Designing a nanobody against the addiction module toxin RelE

To cover a chemically mixed surface, a binder must bury nonpolar groups without stranding charges away from water. The site considered here, on the addiction module toxin RelE from the Microgenomates group, posed this problem: leucines, isoleucines and phenylalanines lay among acidic and basic side chains, spread over helices and strands. All structures and binding outcomes described below were predicted computationally, not measured.

The target sequence was: MDLILSEDAEKDFLCLPKSQQAKVRKKFLALRDDPMSGKKLSGELSGYYSFRAWPYRVIYQINQTGKRIEVSAISHRQGAYK

The starting nanobody sequence was: QVQLVESGGGVVQTGDSLMLSCTVSGHTSSIRQMGWFRQTPRKQREFVAAIWLSDDYTIYGNSVKGRFTVSRDNAKNMVYLRMNSLKPEDTAVYFCAVAERIYVGTLSESAYKYWGQGTQVTVSS

Modelled complex:
């Protein structure tokens, strides 16, 4: 199954340090082979999945009609403020 | 708004090497990924290789992995495909293409927005 980043997810990805981009990309490649491996989300994010690429969390959907994984966001688990 | 011109195709012998070039011009600021495809005489279009502009990460089709290398020259807006250990089954029209989004893996041609006209590579036995 192909994997695509949304415009927002591309911005998130390109803002990561280069070493983190490489790590997250490896997780994307693995997700293509097992799209259902993430955690299914509920509530306002019903229909979405997430997976961890510590220290980041990745939010995605599976477009069954288009046979694509669509990444919606990549965010830092700890947040920016401390 | 993006133009692509391939060059470097030709007729070679089995075992030879060849390097293809693709010049990219126009509105290039939105380009995220550049790739190579090939179309055989049977009209099958196959993914060959791609490179991410963010960090030069490379992706190869299984049939060319280990033999072909994609690279680029950002200053010249060029992408290259170095093809080593060529075989008759590598005979095809080779196209360069660009995408304005990041795609992961061996992607369908529909992921790429702009295409070159192609350059013929023929490998004799």
């Amino acid at each position: 199954m192909d994997l695509i980043l949304s415009e927002d997810a591309e911005k998130d990805f390109l803002c990561l340090p280069k070493s983190q981009q490489a790590k997250v990309r490896k997780k994307f490649l693995a997700l293509r082979d097992d799209p259902m491996s993430g955690k299914k989300l509920s509530g306002e994010l019903s229909g979405y999945y997430s997976f961890r690429a510590w220290p980041y969390r990745v939010i995605y959907q599976i477009n069954q009609t288009g046979k694509r994984i669509e990444v919606s966001a990549i965010s830092h688990r700890q947040g920016a403020y401390k | 708004q993006v133009q692509l011109v391939e060059s470097g195709g030709g007729v070679v012998q089995t075992g030879d090497s060849l390097m293809l070039s693709c010049t990219v011009s126009g509105h290039t600021s939105s380009i995220r990924q550049m790739g190579w495809f090939r179309q055989t005489p049977r009209k099958q279009r196959e993914f060959v290789a791609a490179i991410w502009l963010s960090d030069d990460y490379t992706i190869y089709g299984n049939s060319v992995k280990g033999r072909f290398t994609v690279s680029r020259d950002n200053a010249k807006n060029m992408v290259y495909l170095r093809m080593n250990s060529l075989k008759p089954e590598d005979t095809a029209v080779y196209f360069c293409a660009v995408a304005e989004r990041i795609y992961v893996g061996t992607l369908s041609e529909s992921a790429y927005k702009y295409w070159g006209q192609g350059t013929q590579v023929t490998v004799s036995s």

Residues were numbered sequentially along each chain, not by an antibody scheme. Each step mutated the best design so far, the incumbent, and was compared with it.

The first step introduced Y103I, L107E and A111L into CDR3, and the variant scored above the starting design. The start could not be placed reliably on the target, so there were no earlier contacts to compare. I103 now rested against target I4, while L111 grazed target I4 and R68. E107 made a backbone hydrogen bond to target D2, although this brought two negative charges close together. Aliphatic packing around I4 may have helped, but no mutation was tested alone. All three were carried forward.

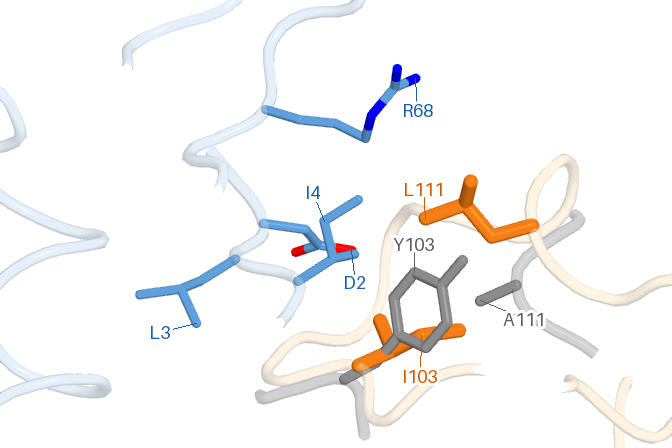
Y103I and A111L near target D2, L3, I4 and R68, with old side chains in gray, new ones in orange and target residues in blue. Throughout, dashed lines are the polar contacts of just the one model drawn; the discussion ignores those that don't recur across predictions.

In CDR2, S54W and Y57W together were predicted to boost binding. S54 had only brushed target L14 and K18, whereas W54 packed against L14. W57 preserved the tyrosine's contact with target R25 and also reached L29, and binder I102 gained packing with target L5. The larger rings plausibly covered more of the helical leucines. Both mutations entered the incumbent.

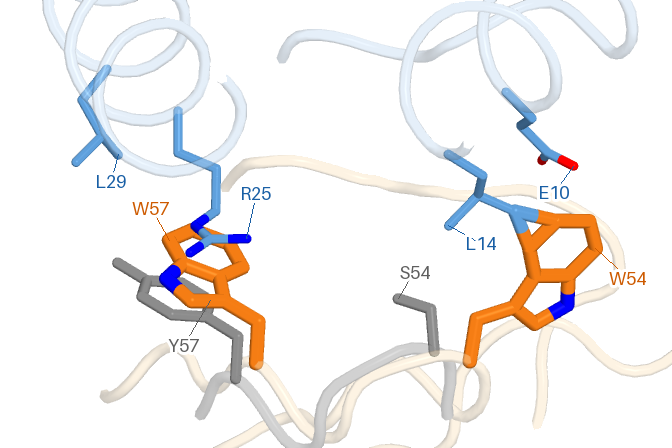
S54W and Y57W with target E10, L14, R25 and L29.

A variant carrying Q33N, W54F and T106G ranked higher and became the incumbent. Position 33, in CDR1, had no persistent target contact before or after. F54 lay against target F13 as well as L14, suggesting that the smaller ring fitted this nonpolar patch better. In CDR3, G106 only skimmed target D2, with which threonine had made a backbone hydrogen bond. Binder I102 gained packing with target L14, binder L111 did so with target D2, and binder E107 formed a salt bridge with target R32. Meanwhile, the binder's own R32 left target E10, and binder S108 lost packing and a hydrogen bond with D2. The net gain could not be assigned to one mutation.

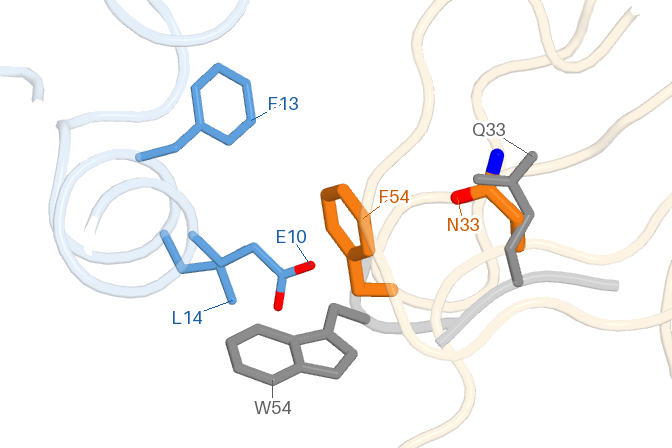
W54F and Q33N with target E10, F13 and L14.

The single CDR2 mutation L53T was favored by the calculation and retained. Neither leucine nor threonine touched the target consistently, so the contacts did not explain the gain.

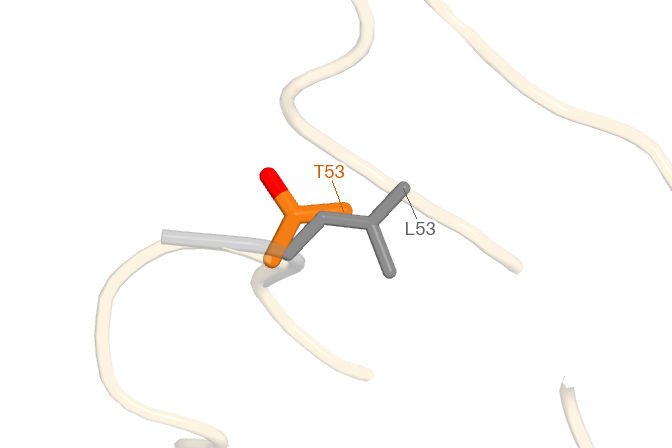
L53T, with no target residue near enough to be drawn.

Next came G105F and E107H in CDR3, which scored above the incumbent. Glycine had scarcely met target D2 and R32, but F105 packed against target M1, D2, L3, L29 and R32, and its backbone hydrogen-bonded to that of L3. The ring appeared to fill a space between strand and helix. H107 kept the backbone hydrogen bond to D2 and removed the like-charge pairing, at the price of the salt bridge to target R32. Binder R101 gained a salt bridge with target E70 and binder S108 regained its hydrogen bond to D2, while binder V104 lost contact with target R32 and binder G106 lost a backbone hydrogen bond to D2. Added packing and relieved repulsion could each have contributed, and both mutations were kept.

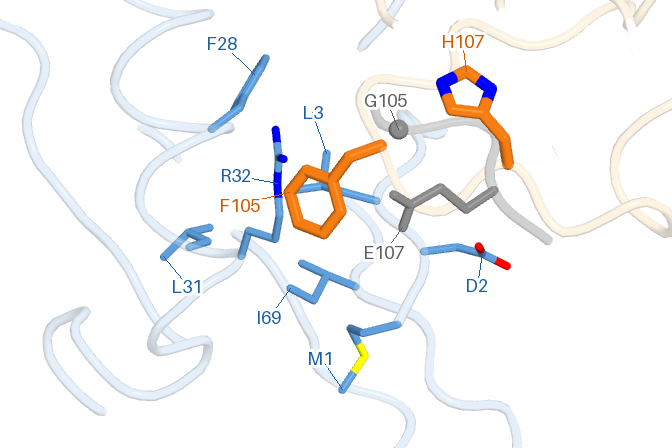
G105F and E107H with target M1, D2, L3, F28 and R32.

With W52D in CDR2, the design ranked lower, and the mutation was dropped. The tryptophan had lain against target F13 and R25. Aspartate instead formed a salt bridge with R25, and binder F54 gained a backbone hydrogen bond to target K18. Charged groups pay a price for shedding water, and the new ion pair apparently did not make up for the lost aromatic packing.

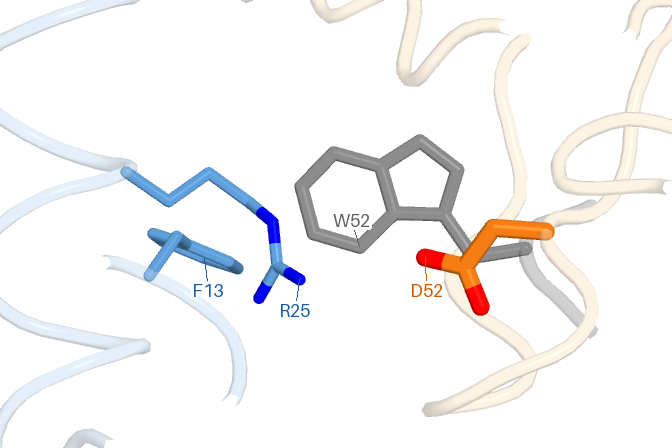
W52D beside target F13 and R25.

Combining F54Y in CDR2 with F105L in CDR3 was predicted to diminish binding greatly. Y54 still touched target L14 and hydrogen-bonded to target Q21, but no longer packed against F13. L105 kept the backbone pairing and the contacts with target L3, L29 and R32, yet lost M1 and D2. Both positions thus gave up packing, a likely cause of the decline, and the incumbent kept its phenylalanines.

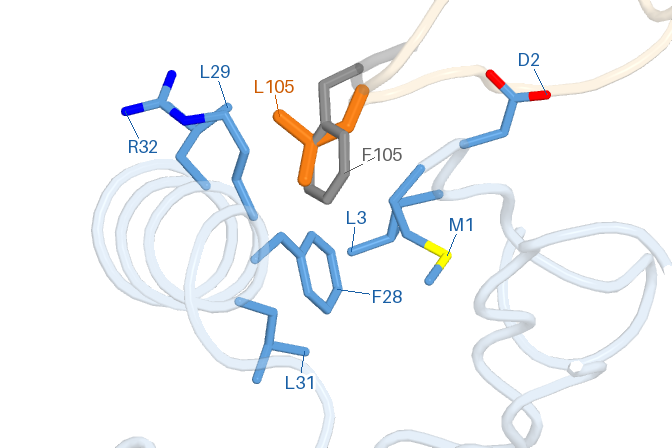
F105L among target M1, D2, L3, L29 and R32.

Made together, F54N, W57Y and I103L were disfavored by the calculation, and none was adopted. N54 touched target L14 and formed a hydrogen bond to Q21 and a backbone hydrogen bond to K18, but lost F13. Y57 held target R25 without reaching L29, while L103 met target I4 as isoleucine had. Here too, new polar bonds seemed a poor exchange for nonpolar contact.

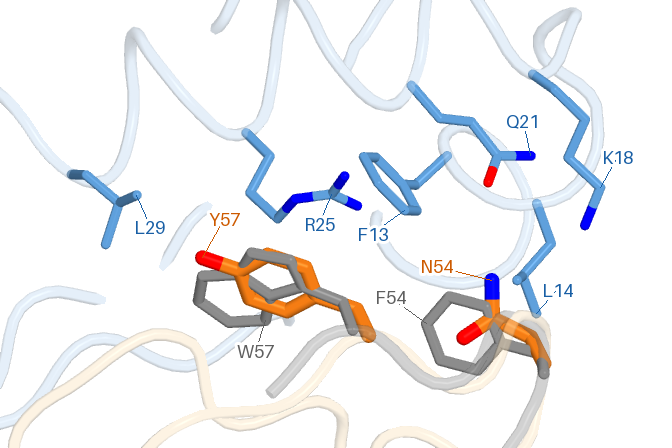
F54N and W57Y with target F13, L14, K18, Q21, R25 and L29.

On its own, the CDR3 mutation V104F scored below the incumbent. Valine had sat against target L3, F28 and L29. Phenylalanine kept the backbone pairing with L3 and touched target L3, L5, F13, R25 and F28, but not L29. Nearby, binder I102 lost its backbone pairing and packing with target L5, and binder R101 lost its salt bridge to target E70. The bulky ring probably displaced the neighboring stretch of loop. Valine stayed.

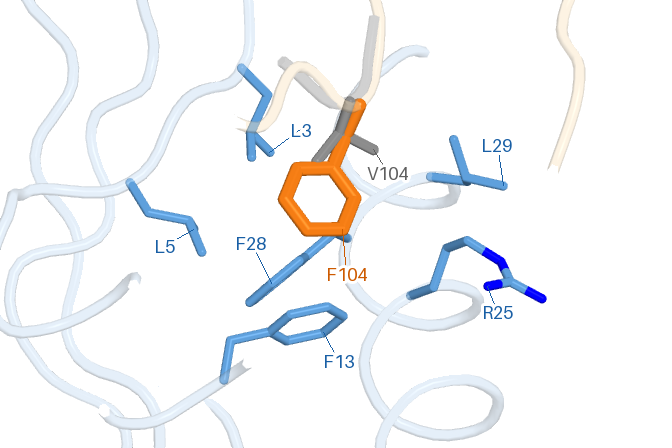
V104F among target L3, L5, F13, R25, F28 and L29.

When W57Y in CDR2 was joined by I102F and G106Y in CDR3, the variant ranked far lower and was discarded. In the incumbent, W57 covered target R25 and L29, I102 packed against target L5, E10 and L14, and G106 lightly touched target M1 and D2. No reliable bound arrangement emerged for the variant, so crowding by the new CDR3 rings remained a conjecture.

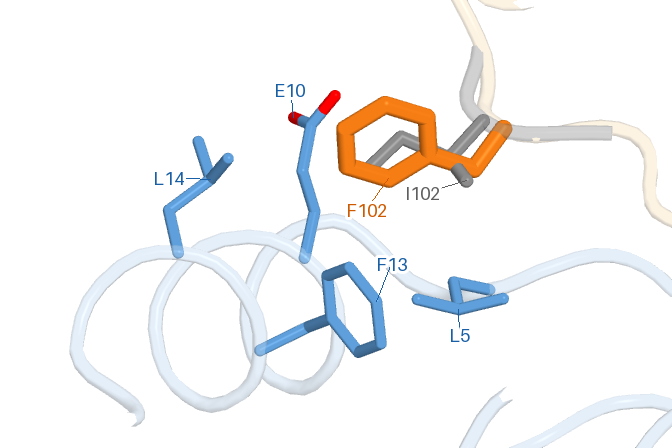
I102F with target L5, E10, F13 and L14.

The CDR3 mutations R101I, V104L and F105W were strongly disfavored as a set. R101 had bonded to the backbone of target L5 and paired with target E70, whereas isoleucine offered only packing against target I4. L104 added target I4, L5 and R25 but lost L29. W105 packed only against target R32, although positions 104 and 105 both kept their backbone bonds to L3. Binder R32 gained contact with target E10, while binder I102 lost its backbone hydrogen bond to that residue. Lost polar anchors and ill-fitting larger side chains may both have mattered. The incumbent stood.

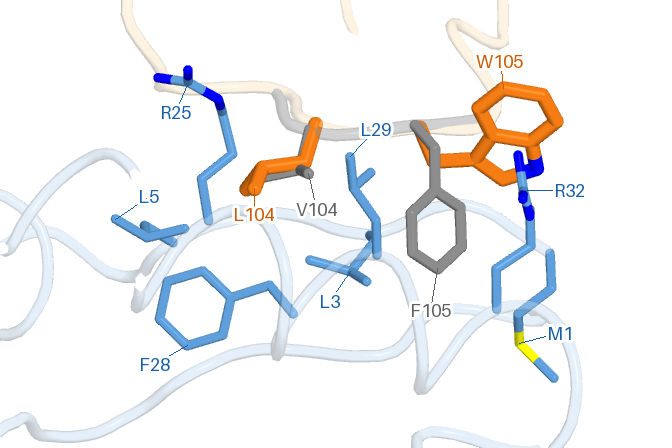
F105W and V104L with target M1, L3, L5, F28, L29 and R32.

Another CDR3 set, I102T, F105I and G106L, scored far below the incumbent and was not kept. T102 retained its contacts with target L5 and hydrogen-bonded to E10, but ceased packing against E10 and L14. I105, like leucine before it, lost target M1 and D2, and L106 merely grazed D2. Binder R101 also lost its bonds to target L5 and E70, and binder V104 left target L29, suggesting that the loop had loosened along its length.

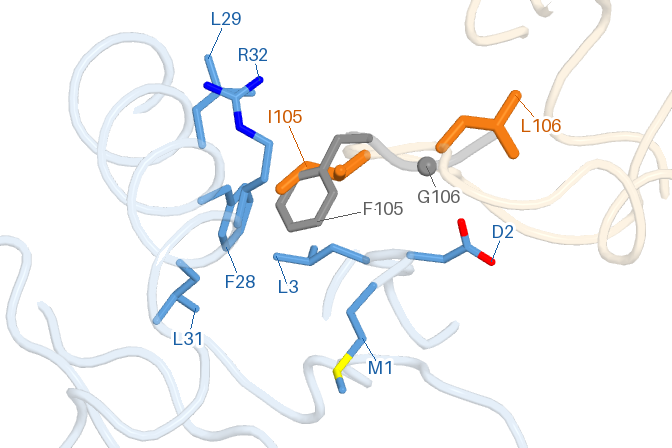
F105I and G106L with target M1, D2, L3, L29 and R32.

S108T, also in CDR3, left the ranking essentially unchanged. Threonine reproduced both the backbone hydrogen bond and the further hydrogen bond that serine made with target D2, consistent with their shared hydroxyl group. Serine was retained.

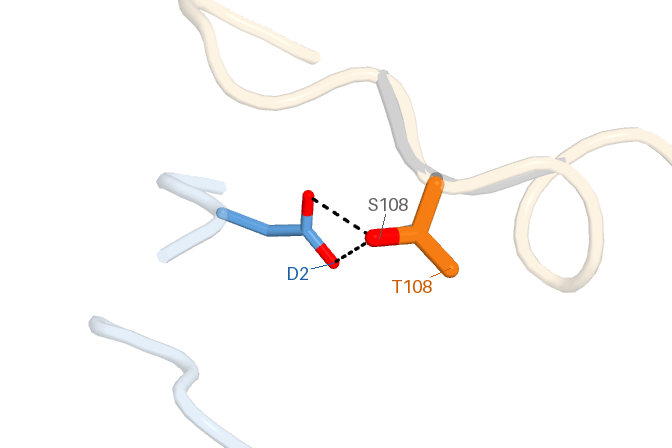
S108T beside target D2.

The pair I103L and G106R was predicted to diminish binding sharply and was rejected. I103 had packed against target I4 and G106 had skimmed target M1 and D2, but the variant could not be positioned with confidence. Leucine at 103 had preserved the I4 contact in an earlier step, which cast suspicion on the arginine. The loop may need glycine's small size or flexibility, although position 106 was never mutated alone.

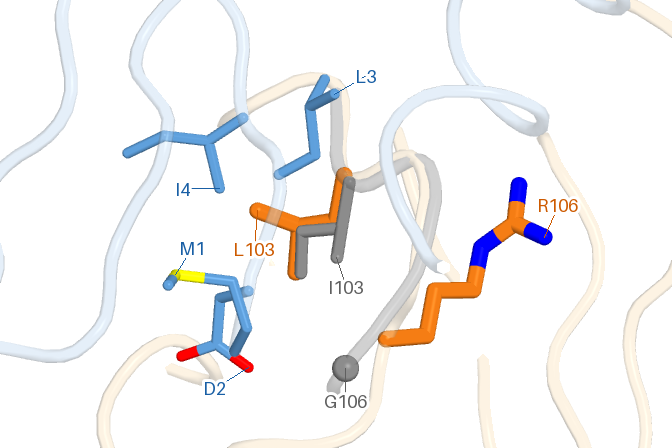
G106R and I103L, laid onto the earlier design's pose, with target M1, D2, L3 and I4.

I59G in CDR2, together with F105N in CDR3, ranked far lower. Isoleucine had made only glancing contact with target R32, and glycine made no steady contact. N105 touched and hydrogen-bonded to target R32, but lost the backbone pairing with L3 and the packing against M1, D2, L3 and L29. The losses at 105 seemed the likelier cause, though glycine could also have unsettled CDR2. Neither mutation was kept.

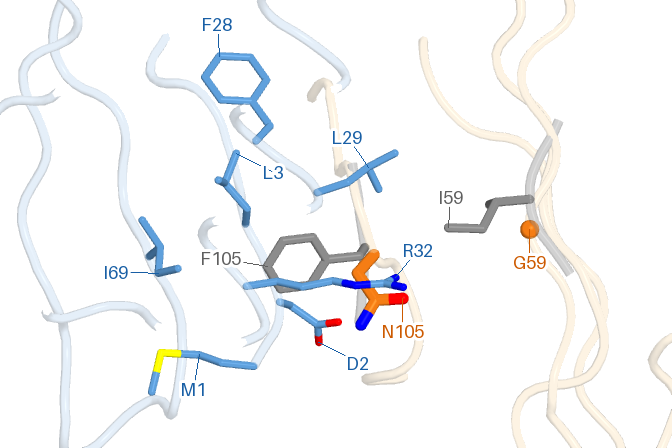
F105N and I59G with target M1, D2, L3, L29 and R32.

The single mutation V104M was disfavored by the calculation and set aside. Methionine maintained the backbone pairing with target L3 and the packing against L3 and F28, and it reached L5 and F13 while losing L29. Phenylalanine and leucine had also lost L29, so compact, branched valine appeared to suit this position better than side chains with longer reach.

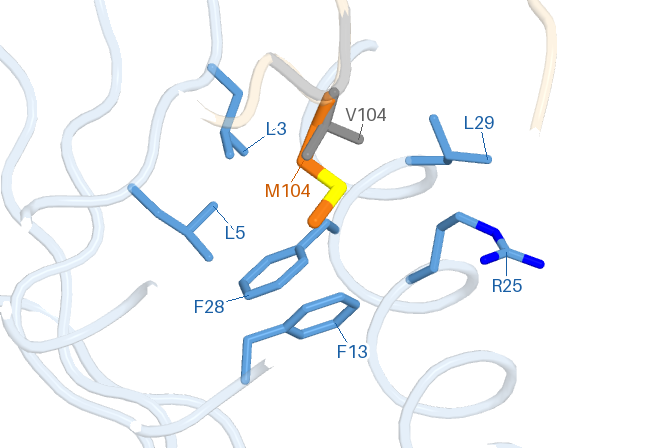
V104M among target L3, L5, F13, R25, F28 and L29.

The best design overall was the incumbent established by G105F and E107H, which ranked far higher than the start. It carried Q33N, L53T, S54F, Y57W, Y103I, G105F, T106G, L107H and A111L, and its interface was predicted with confidence.

Its sequence was: QVQLVESGGGVVQTGDSLMLSCTVSGHTSSIRNMGWFRQTPRKQREFVAAIWTFDDWTIYGNSVKGRFTVSRDNAKNMVYLRMNSLKPEDTAVYFCAVAERIIVFGHSESLYKYWGQGTQVTVSS

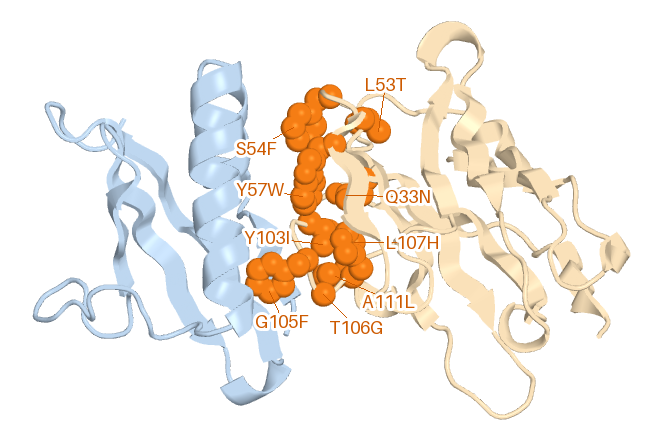
The whole final complex, with the target in pale blue, the binder in pale orange and side chains that differ from the start as orange spheres.

Taken together, the predictions favored a CDR3 running along the target's N-terminal strand, with the backbone of binder I102 paired to target L5 and those of binder V104 and F105 paired to target L3. The preferred side chains were nonpolar and closely sized: isoleucine at 102 against target L5 and L14, isoleucine at 103 against I4, valine at 104 against L3, F28 and L29, and phenylalanine at 105 spanning strand and helix. Around this core, binder R101 paired with target E70, while target D2 was met by binder H107, L111 and a small hydroxyl residue at 108. In CDR2, the calculation favored aromatic residues over the target helices, with W52 on F13 and R25, F54 on F13 and L14, and W57 on R25 and L29, alongside a salt bridge from binder D55 to target R25.

The clearest changes to avoid, each tested alone, were enlarging V104 and trading the ring of W52 for an acidic side chain. Combined mutations also argued, less directly, against polar residues at 54, any of the tested replacements for F105, and bulk at 106. On this surface, an added hydrogen bond or a longer side chain was generally disfavored when it cost established nonpolar packing or backbone pairing.